# Side-chain substitutions in a nanobody designed against a DUF4286 family protein

The target was a DUF4286 family protein from unclassified Flavobacteriales, or possibly one domain of it: MIIYNVTVTLNENIHSRWVEWIRHEHIPEVLSTRLFKKAVLSRIISDKELTYAIAYYAENSSKLESYKKNYSNQLRQKSFEKFGDSALSFRTELEFIDEFVI

The starting binder was a 122-residue nanobody: QVQLQESGGGSVQPGGSLTLSCAASGYTDDIKAMGWFRQAPGKENEGVAAIYLSDGYPTYADSVKGRFTISRDNAKDTVYLRMNSLKPEDTAIYYCASGRLGSLYPNLYDYWGQGTQVTVSS

This is the structural model for those sequences.
């Protein structure tokens, strides 16, 4: 299982609009590709920045490569059209190792 | 598993109103959202409105905002679509769907009703 983590730093003036959009439009659109099984949205606890992480869980690297090949560019373009440089993102790819639950 | 039963469809003149209902039954423990979708002849299935059953948060297609209202009952097993100011382009078969995520994307929904016809004509 692969985690496709997207970290986004926001300008304050688009914060509320971005959170509403990411939760109700963008994450559902990414999940509609059926290439991810789950998405986890988190916010960095900080006085200095508005930064969010979205962890998308792909079953395998083939699913993630299909997303990057077929969908990633157009979805990035939609985000840029709405928010421009006010929402800056970077991506990391993580191998899922284990989960510990009590 | 989950059965969805739509009701309230019919014929109405432009400017008229209709309310659709969708009742969910069977094993509903995993249902977190319900939505309305429509398909006009020769057109693709499109999302109309969706609602989260837990908090009632609604999502609307741009084409129906301000005219349609989605709501849920207190038992969270029935949703309603109140359709006001109906237009000929609203003519379609309306389908209820249920799933884990409230969205306008039909492929995110697990269970589907049989549909109810809405006809708006002069």
């Amino acid at each position: 299982m692969i985690i496709y983590n997207v970290t986004v730093t926001l300008n304050e003036n688009i914060h509320s609009r971005w959170v509403e959009w990411i939760r109700h439009e963008h994450i559902p659109e990414v999940l509609s590709t059926r290439l991810f099984k789950k998405a986890v949205l988190s916010r960095i606890i900080s006085d200095k920045e508005l930064t969010y992480a979205i962890a998308y869980y792909a079953e395998n690297s083939s699913k993630l490569e299909s997303y990057k090949k077929n969908y990633s560019n157009q979805l990035r373009q939609k985000s840029f059209e709405k928010f421009g440089d006010s929402a800056l993102s970077f991506r990391t790819e993580l191998e899922f190792i284990d989960e510990f639950v009590i | 598993q989950v059965q969805l039963q739509e009701s309230g469809g019919g014929s109405v003149q432009p400017g008229g109103s209709l309310t659709l209902s969708c009742a969910a039954s069977g094993y509903t423990d995993d249902i977190k959202a319900m939505g309305w979708f429509r398909q006009a002849p020769g057109k693709e299935n499109e999302g109309v409105a969706a609602i989260y059953l837990s908090d009632g948060y609604p999502t609307y297609a741009d084409s129906v905002k301000g005219r349609f209202t989605i709501s849920r009952d207190n038992a969270k097993d029935t949703v309603y679509l109140r359709m006001n100011s109906l237009k000929p382009e609203d003519t379609a078969i309306y389908y209820c769907a249920s799933g884990r995520l409230g969205s306008l994307y039909p492929n995110l929904y697990d269970y589907w009703g049989q549909g109810t016809q809405v006809t708006v004509s002069s």

The site on the target comprised the helical residues Glu20, Trp21, Arg23, His24, Glu25, Pro28, Glu29, Leu31 and Ser32, and the loop residue Arg34. At the outset, Tyr57 in the binder's CDR2 loop hydrogen-bonded to target Glu20 and lay against His24. In CDR3, Leu101, Ser103, Tyr105 and Leu108 gathered around target Pro28, while Asn107 hydrogen-bonded to target Ser32 and Arg34.

All structures and binding outcomes described here were computed rather than measured. Each mutant was made from, and compared with, the best design so far, termed the working design. Substitutions always refer to the binder, and residues are numbered sequentially along each chain, not by an antibody scheme.

1. In the Asp55Glu, Pro58Thr, Ser103Ala mutant, predicted recognition of the target was better. Asp55 in CDR2 had made no lasting contact, whereas the longer Glu55 formed a salt bridge with target Arg23 and both hydrogen-bonded to and rested against His24. Position 58 stayed out of contact, and Ala103 only grazed target His24 and Pro28. Binder Tyr52 gained a hydrogen bond to the target's His24 backbone, and Tyr57 gained one to Glu25. The reach of glutamate was a plausible cause, although it was not tested alone. All three substitutions entered the working design.

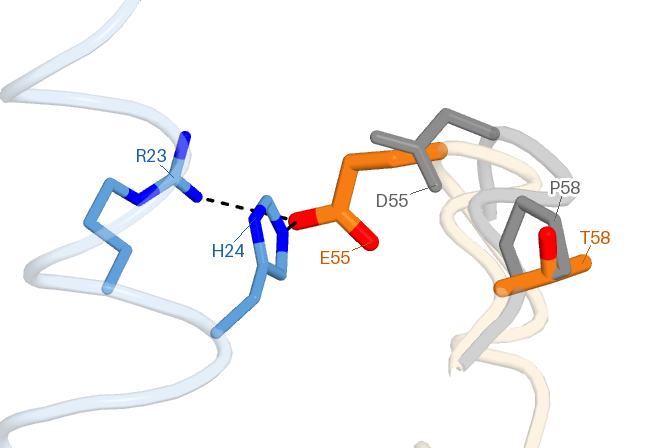
Asp55Glu and Pro58Thr near target Arg23 and His24, with the old binder laid onto the new pose (old side chains gray, new ones orange, target residues blue). These views use one predicted model apiece and draw its polar contacts as dashes; the description keeps to bonds found in a majority of the models.

2. Tyr52Asn, Tyr105Trp and Asn107Lys amounted to a large downgrade in predicted binding. The mutant could not be placed reliably on the target, so its contacts were unknown. Previously, Tyr52 had held target His24, Tyr105 had covered Pro28, Glu29 and Ser32, and Asn107 had bonded to the Ser32 backbone. A smaller residue at 52, a bulkier ring at 105 or a positive charge near target Arg34 could each have been responsible.

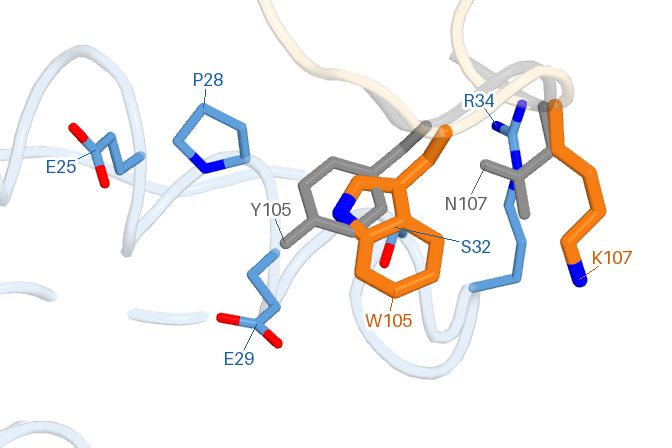
Tyr105Trp and Asn107Lys laid onto the earlier design's pose, with target Glu25, Pro28, Glu29, Ser32 and Arg34.

3. Against the target, the Glu55Gly, Tyr57Phe form was predicted to perform far worse than the working design. Glycine, having no side chain, gave up the interactions with target Arg23 and His24. Phe57 still lay against target His24 and Glu25, but lost contact with Glu20 and had no hydroxyl to bond to Glu25. The loss of polar contacts from CDR2 probably explained the decline.

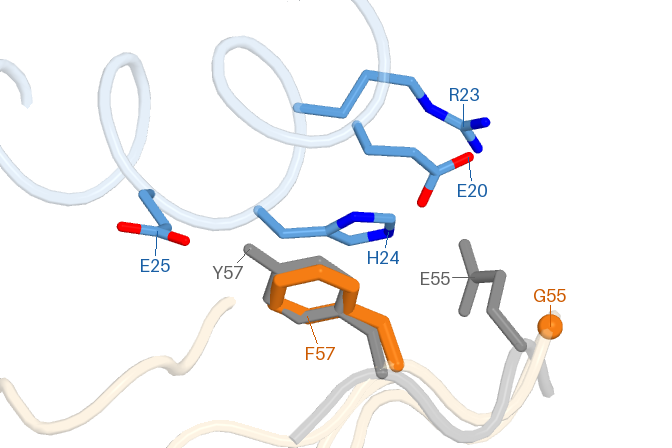
Tyr57Phe and Glu55Gly beside target Glu20, Arg23, His24 and Glu25.

4. When Met34Ser, Tyr52Arg and Tyr105Trp were tried, modelled binding dropped sharply, and no dependable arrangement of the complex emerged. Binder Met34 in CDR1 had not engaged the target, but this position usually points into the nanobody core, which serine would fill poorly. The other substitutions altered the rings lying against target His24 and Pro28, leaving several possible causes.

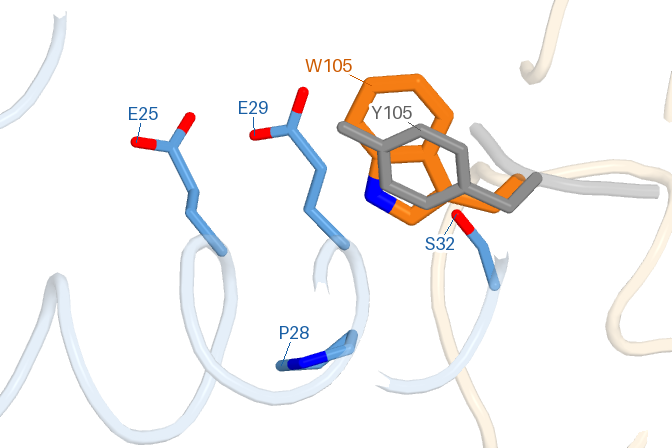
Tyr105Trp with target Glu25, Pro28, Glu29 and Ser32.

5. In the Tyr52Gly, Leu101Ser mutant, predicted recognition was much poorer. Ser101 in CDR3 brushed target Leu31 much as leucine had, but Gly52 lost hold of target His24. Binder Glu55 also released His24, and Tyr57 lost its hydrogen bond to target Glu25. New contacts from binder Ala103 and Asn107 did not compensate. The pattern suggested that the Tyr52 ring helped to position its CDR2 neighbours.

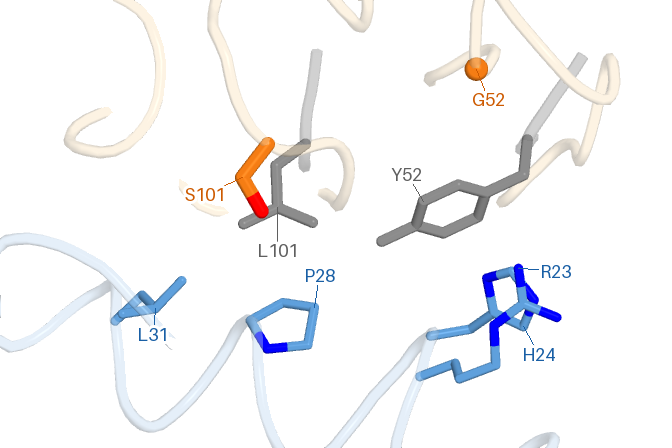
Tyr52Gly and Leu101Ser with target Arg23, His24, Pro28 and Leu31.

6. Tyr52Ser, Tyr105Phe and Asn107Arg together were a major downgrade to computed binding. Phe105 preserved the contacts with target Pro28, Glu29 and Ser32. Arg107 lay against target Arg34 and kept the main-chain hydrogen bond to it, but lost the bond to Ser32. Ser52 made no lasting contact, and binder Glu55 and Tyr57 lost the same interactions as in the preceding mutant, again implicating the missing ring at 52.

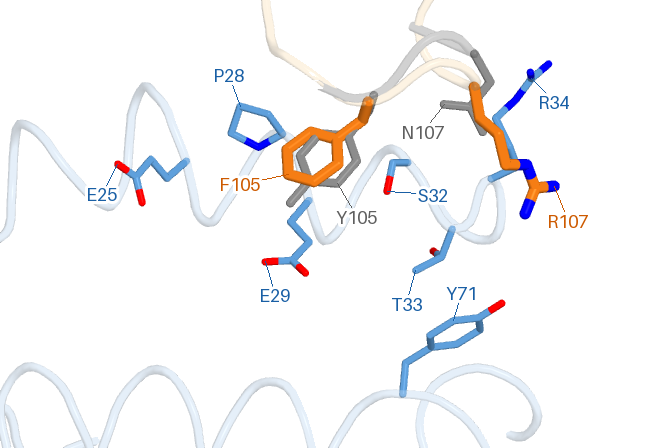
Tyr105Phe and Asn107Arg among target Glu25, Pro28, Glu29, Ser32, Thr33, Arg34 and Tyr71.

7. The Glu55Pro, Leu101Arg form performed far worse than the working design in the predictions, and its position on the target was uncertain. Proline removed the carboxylate that had engaged target Arg23 and His24, and may have distorted CDR2. Arginine introduced a charge where leucine had lightly touched the hydrophobic target Leu31. The two effects could not be separated.

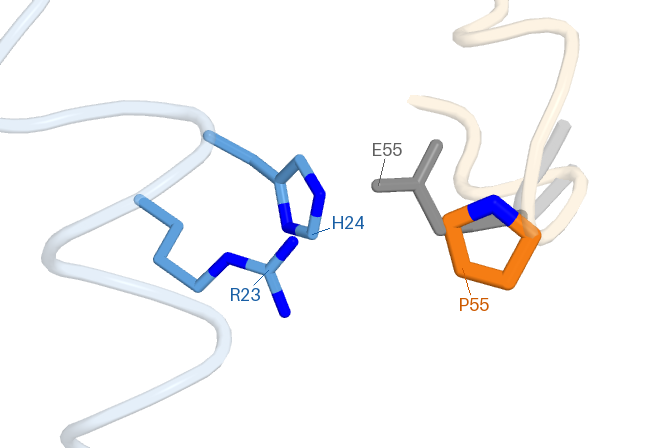
Glu55Pro beside target Arg23 and His24.

8. With Tyr52Val, Tyr105Phe and Asn107Asp, modelled binding fell steeply. Val52 only skimmed target His24, and binder Tyr57 came away from target Glu25. Phe105 again retained the contacts of tyrosine. Asp107 kept the main-chain bond to target Arg34 but formed no salt bridge with it. It also lost the bond to the target's Ser32 backbone, probably because aspartate lacks the amide hydrogen donor of asparagine.

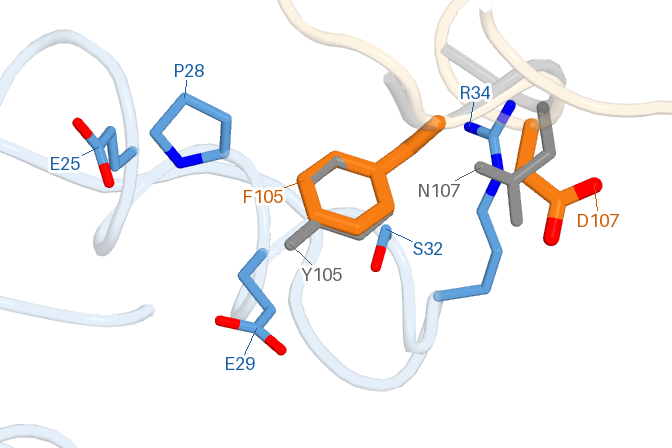
Tyr105Phe and Asn107Asp with target Glu25, Pro28, Glu29, Ser32 and Arg34.

9. In the Tyr52Gln, Glu55Arg, Leu108Asn mutant, computed recognition was far poorer. Gln52 touched target His24 without bonding to its backbone. Arg55 found a salt bridge with target Glu20, but left His24 and brought its positive charge close to that of Arg23. In CDR3, Asn108 bonded to the target's Pro28 backbone and still touched Ser32, yet gave up leucine's hydrophobic contact with Pro28 and Leu31. The new polar interactions apparently did not repay these losses.

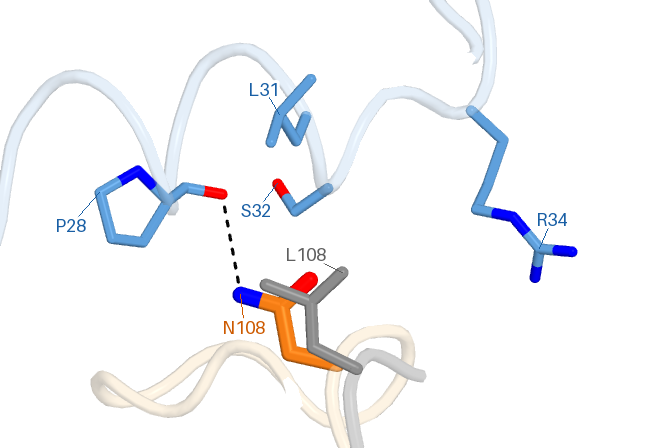
Leu108Asn with target Pro28, Leu31, Ser32 and Arg34.

10. The pairing of Tyr57Thr and Leu108Lys was a severe downgrade to predicted binding, and yielded no trustworthy model of the complex. Threonine was presumably too short to span target Glu20, His24 and Glu25 as tyrosine had. Lysine placed a charge where leucine had met the nonpolar target Pro28 and Leu31.

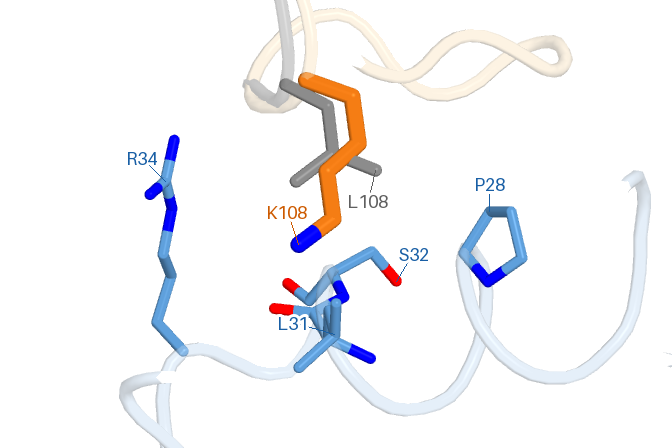
Leu108Lys laid onto the earlier design's pose, with target Pro28, Leu31, Ser32 and Arg34.

11. Against the target, the Glu55Tyr, Asn107Glu form was expected to perform much worse than the working design. It could not be docked with any certainty. Tyrosine removed the negative charge facing target Arg23, while glutamate replaced the amide that had bonded to the target's Ser32 backbone. Any attraction between Glu107 and target Arg34 seemed insufficient to offset these changes.

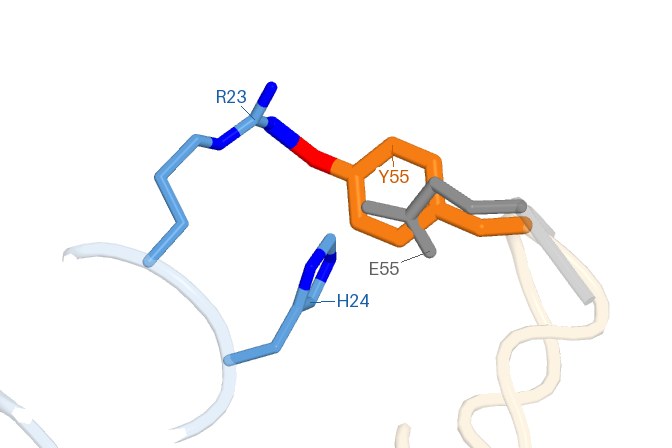
Glu55Tyr next to target Arg23 and His24.

12. When Tyr57Asn and Leu108Ala were tried, modelled binding dropped greatly, and the binding geometry was again unresolved. Both substitutions shortened side chains that had covered target surface, Tyr57 over Glu20, His24 and Glu25, and Leu108 over Pro28, Leu31 and Ser32. Weakening both loops at once may have left too little to hold the binder in place.

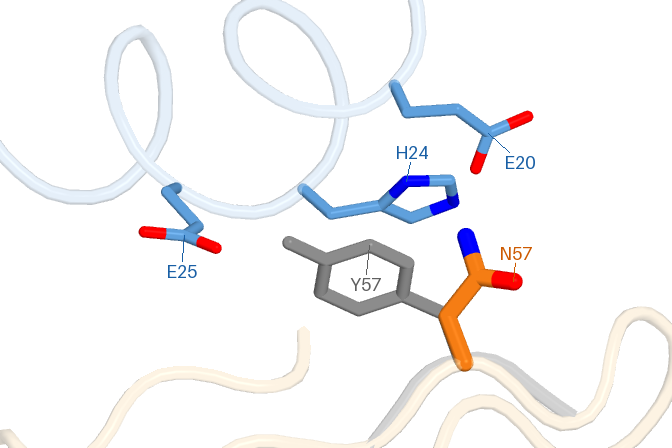
Tyr57Asn laid onto the earlier design's pose, with target Glu20, His24 and Glu25.

13. In the Ala33Val, Tyr105Phe mutant, predicted recognition was better. Position 33 in CDR1 made no sustained contact as either residue, and Phe105 lay against target Pro28, Glu29 and Ser32 just as tyrosine had. These contacts therefore did not explain the gain. Valine might have steadied the loops, or phenylalanine might have been easier to bury. Both substitutions were carried into the working design.

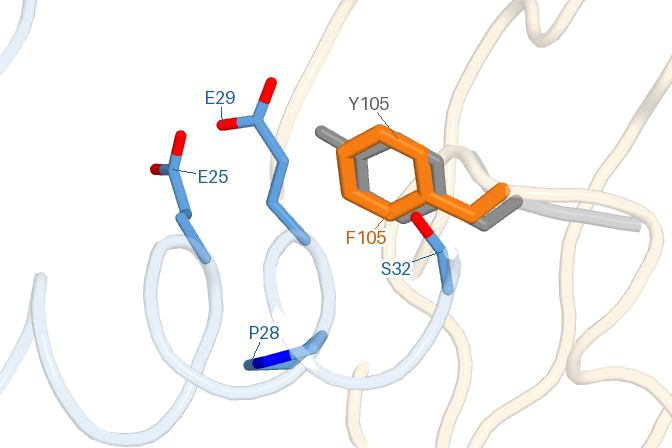
Tyr105Phe against target Glu25, Pro28, Glu29 and Ser32.

14. The reversions Thr58Pro and Phe105Tyr constituted a downgrade to predicted binding. Position 58 remained clear of the target, and the ring at 105 touched the same target residues, so the contacts offered no explanation. Since Val33 was still present, the result suggested that Thr58, Phe105 or both contributed to the working design's advantage.

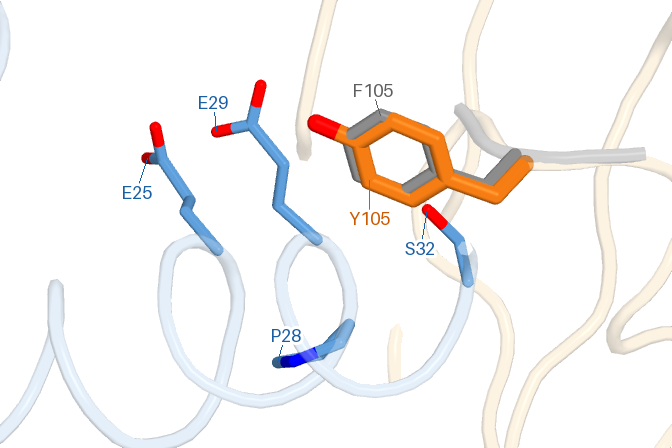
Phe105Tyr against target Glu25, Pro28, Glu29 and Ser32.

15. The Tyr57Lys, Thr59Gln form was predicted to perform far worse than the working design, and no reliable complex was obtained. Thr59 in CDR2 had only grazed target Glu25, whereas Tyr57 had been extensively engaged. Lysine might have seemed suited to target Glu20 and Glu25, but the result hinted that charge could not replace a ring lying against His24.

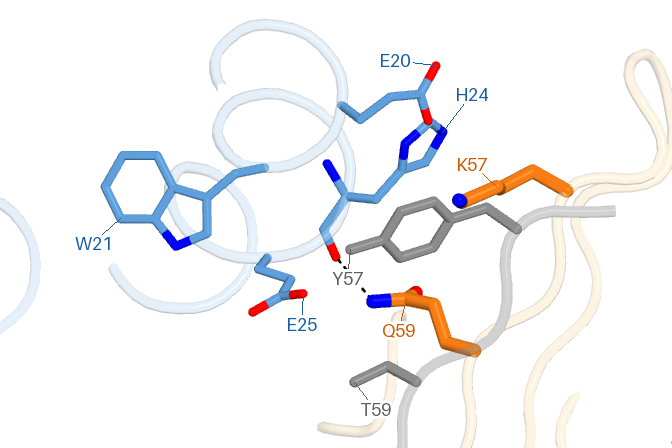
Tyr57Lys and Thr59Gln with target Glu20, Trp21, His24 and Glu25.

16. With Phe105Tyr and Leu108Phe, modelled binding declined substantially. Tyr105 kept the existing contacts, and Phe108 touched target Leu31 as well as Pro28 and Ser32, which leucine touched in this working design. No loss of contact accounted for the result. The larger ring may have fitted awkwardly, although the change at 105 could also have contributed.

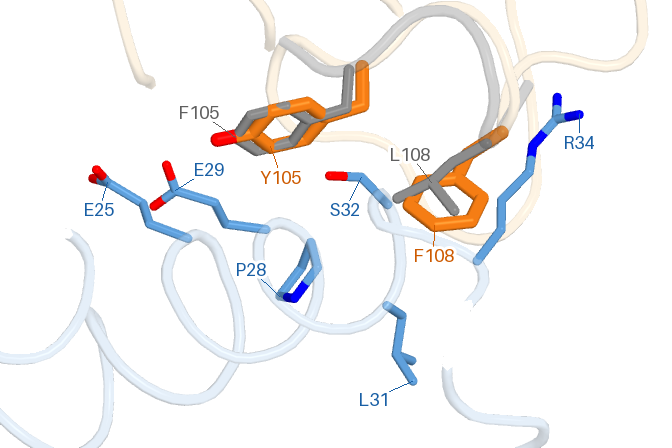
Phe105Tyr and Leu108Phe with target Glu25, Pro28, Glu29, Leu31, Ser32 and Arg34.

17. In the Glu55Leu, Phe105Tyr mutant, predicted recognition was much poorer. Glu55 had rested against target His24 and hydrogen-bonded to it, whereas Leu55 made no stable contact. Tyr105 added a hydrogen bond to target Glu29, but this did not rescue the mutant. Position 55 thus appeared to need the polar end of glutamate as well as its bulk.

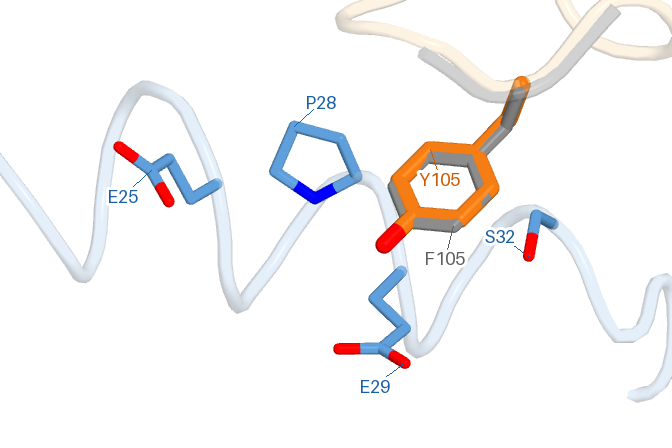
Phe105Tyr with target Glu25, Pro28, Glu29 and Ser32.

18. Thr59Ile, Ala103Lys and Phe105Ile were together a large downgrade to computed binding. Ile59 made firmer contact with target Glu25. Lys103 also reached Glu25 and formed a salt bridge with target Glu29, but approached the like-charged target Lys78. Ile105 retained target Glu29 and Ser32 while losing Pro28. Repulsion and the uncovering of the proline plausibly outweighed the new contacts.

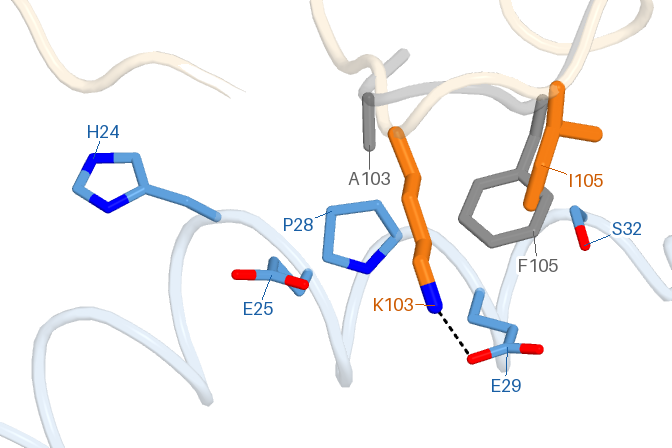
Phe105Ile and Ala103Lys with target His24, Glu25, Pro28, Glu29 and Ser32.

The best design overall was mutant 13, which carried Ala33Val, Asp55Glu, Pro58Thr, Ser103Ala and Tyr105Phe. Its interface was modelled with confidence, and its predicted binding was far better than that of the starting nanobody.

Its sequence was: QVQLQESGGGSVQPGGSLTLSCAASGYTDDIKVMGWFRQAPGKENEGVAAIYLSEGYTTYADSVKGRFTISRDNAKDTVYLRMNSLKPEDTAIYYCASGRLGALFPNLYDYWGQGTQVTVSS

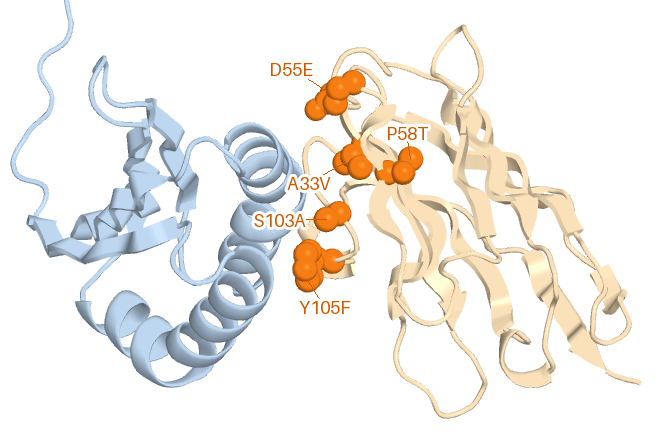
The final complex, with the target pale blue, the binder pale orange and side chains differing from the start shown as orange spheres.

Because every mutant combined substitutions, the preferences of individual positions remained inferences. The predictions favored a binder that held target His24 with CDR2 and target Pro28 with CDR3. In CDR2, they favored tyrosine at 52 to cover His24 and bond to its backbone, glutamate at 55 to bond to the same histidine, and tyrosine at 57 to span Glu20, His24 and Glu25 while bonding to Glu25. The salt bridge from Glu55 to target Arg23 was not retained in the final model.

In CDR3, the predictions favored leucines at 101 and 108 against target Pro28, a small residue at 103, and an aromatic ring at 105, tentatively phenylalanine, across target Pro28, Glu29 and Ser32. Asparagine suited position 107, where it bonded to the target's Ser32 backbone. Val33 and Thr58 accompanied the gains without engaging the target. The changes to avoid were replacement of either CDR2 tyrosine, loss of the carboxylate at 55, charged residues at 101, 107 or 108, and positive charges close to target Arg23 or Lys78. A new salt bridge or hydrogen bond was never predicted to make up for the loss of these core contacts.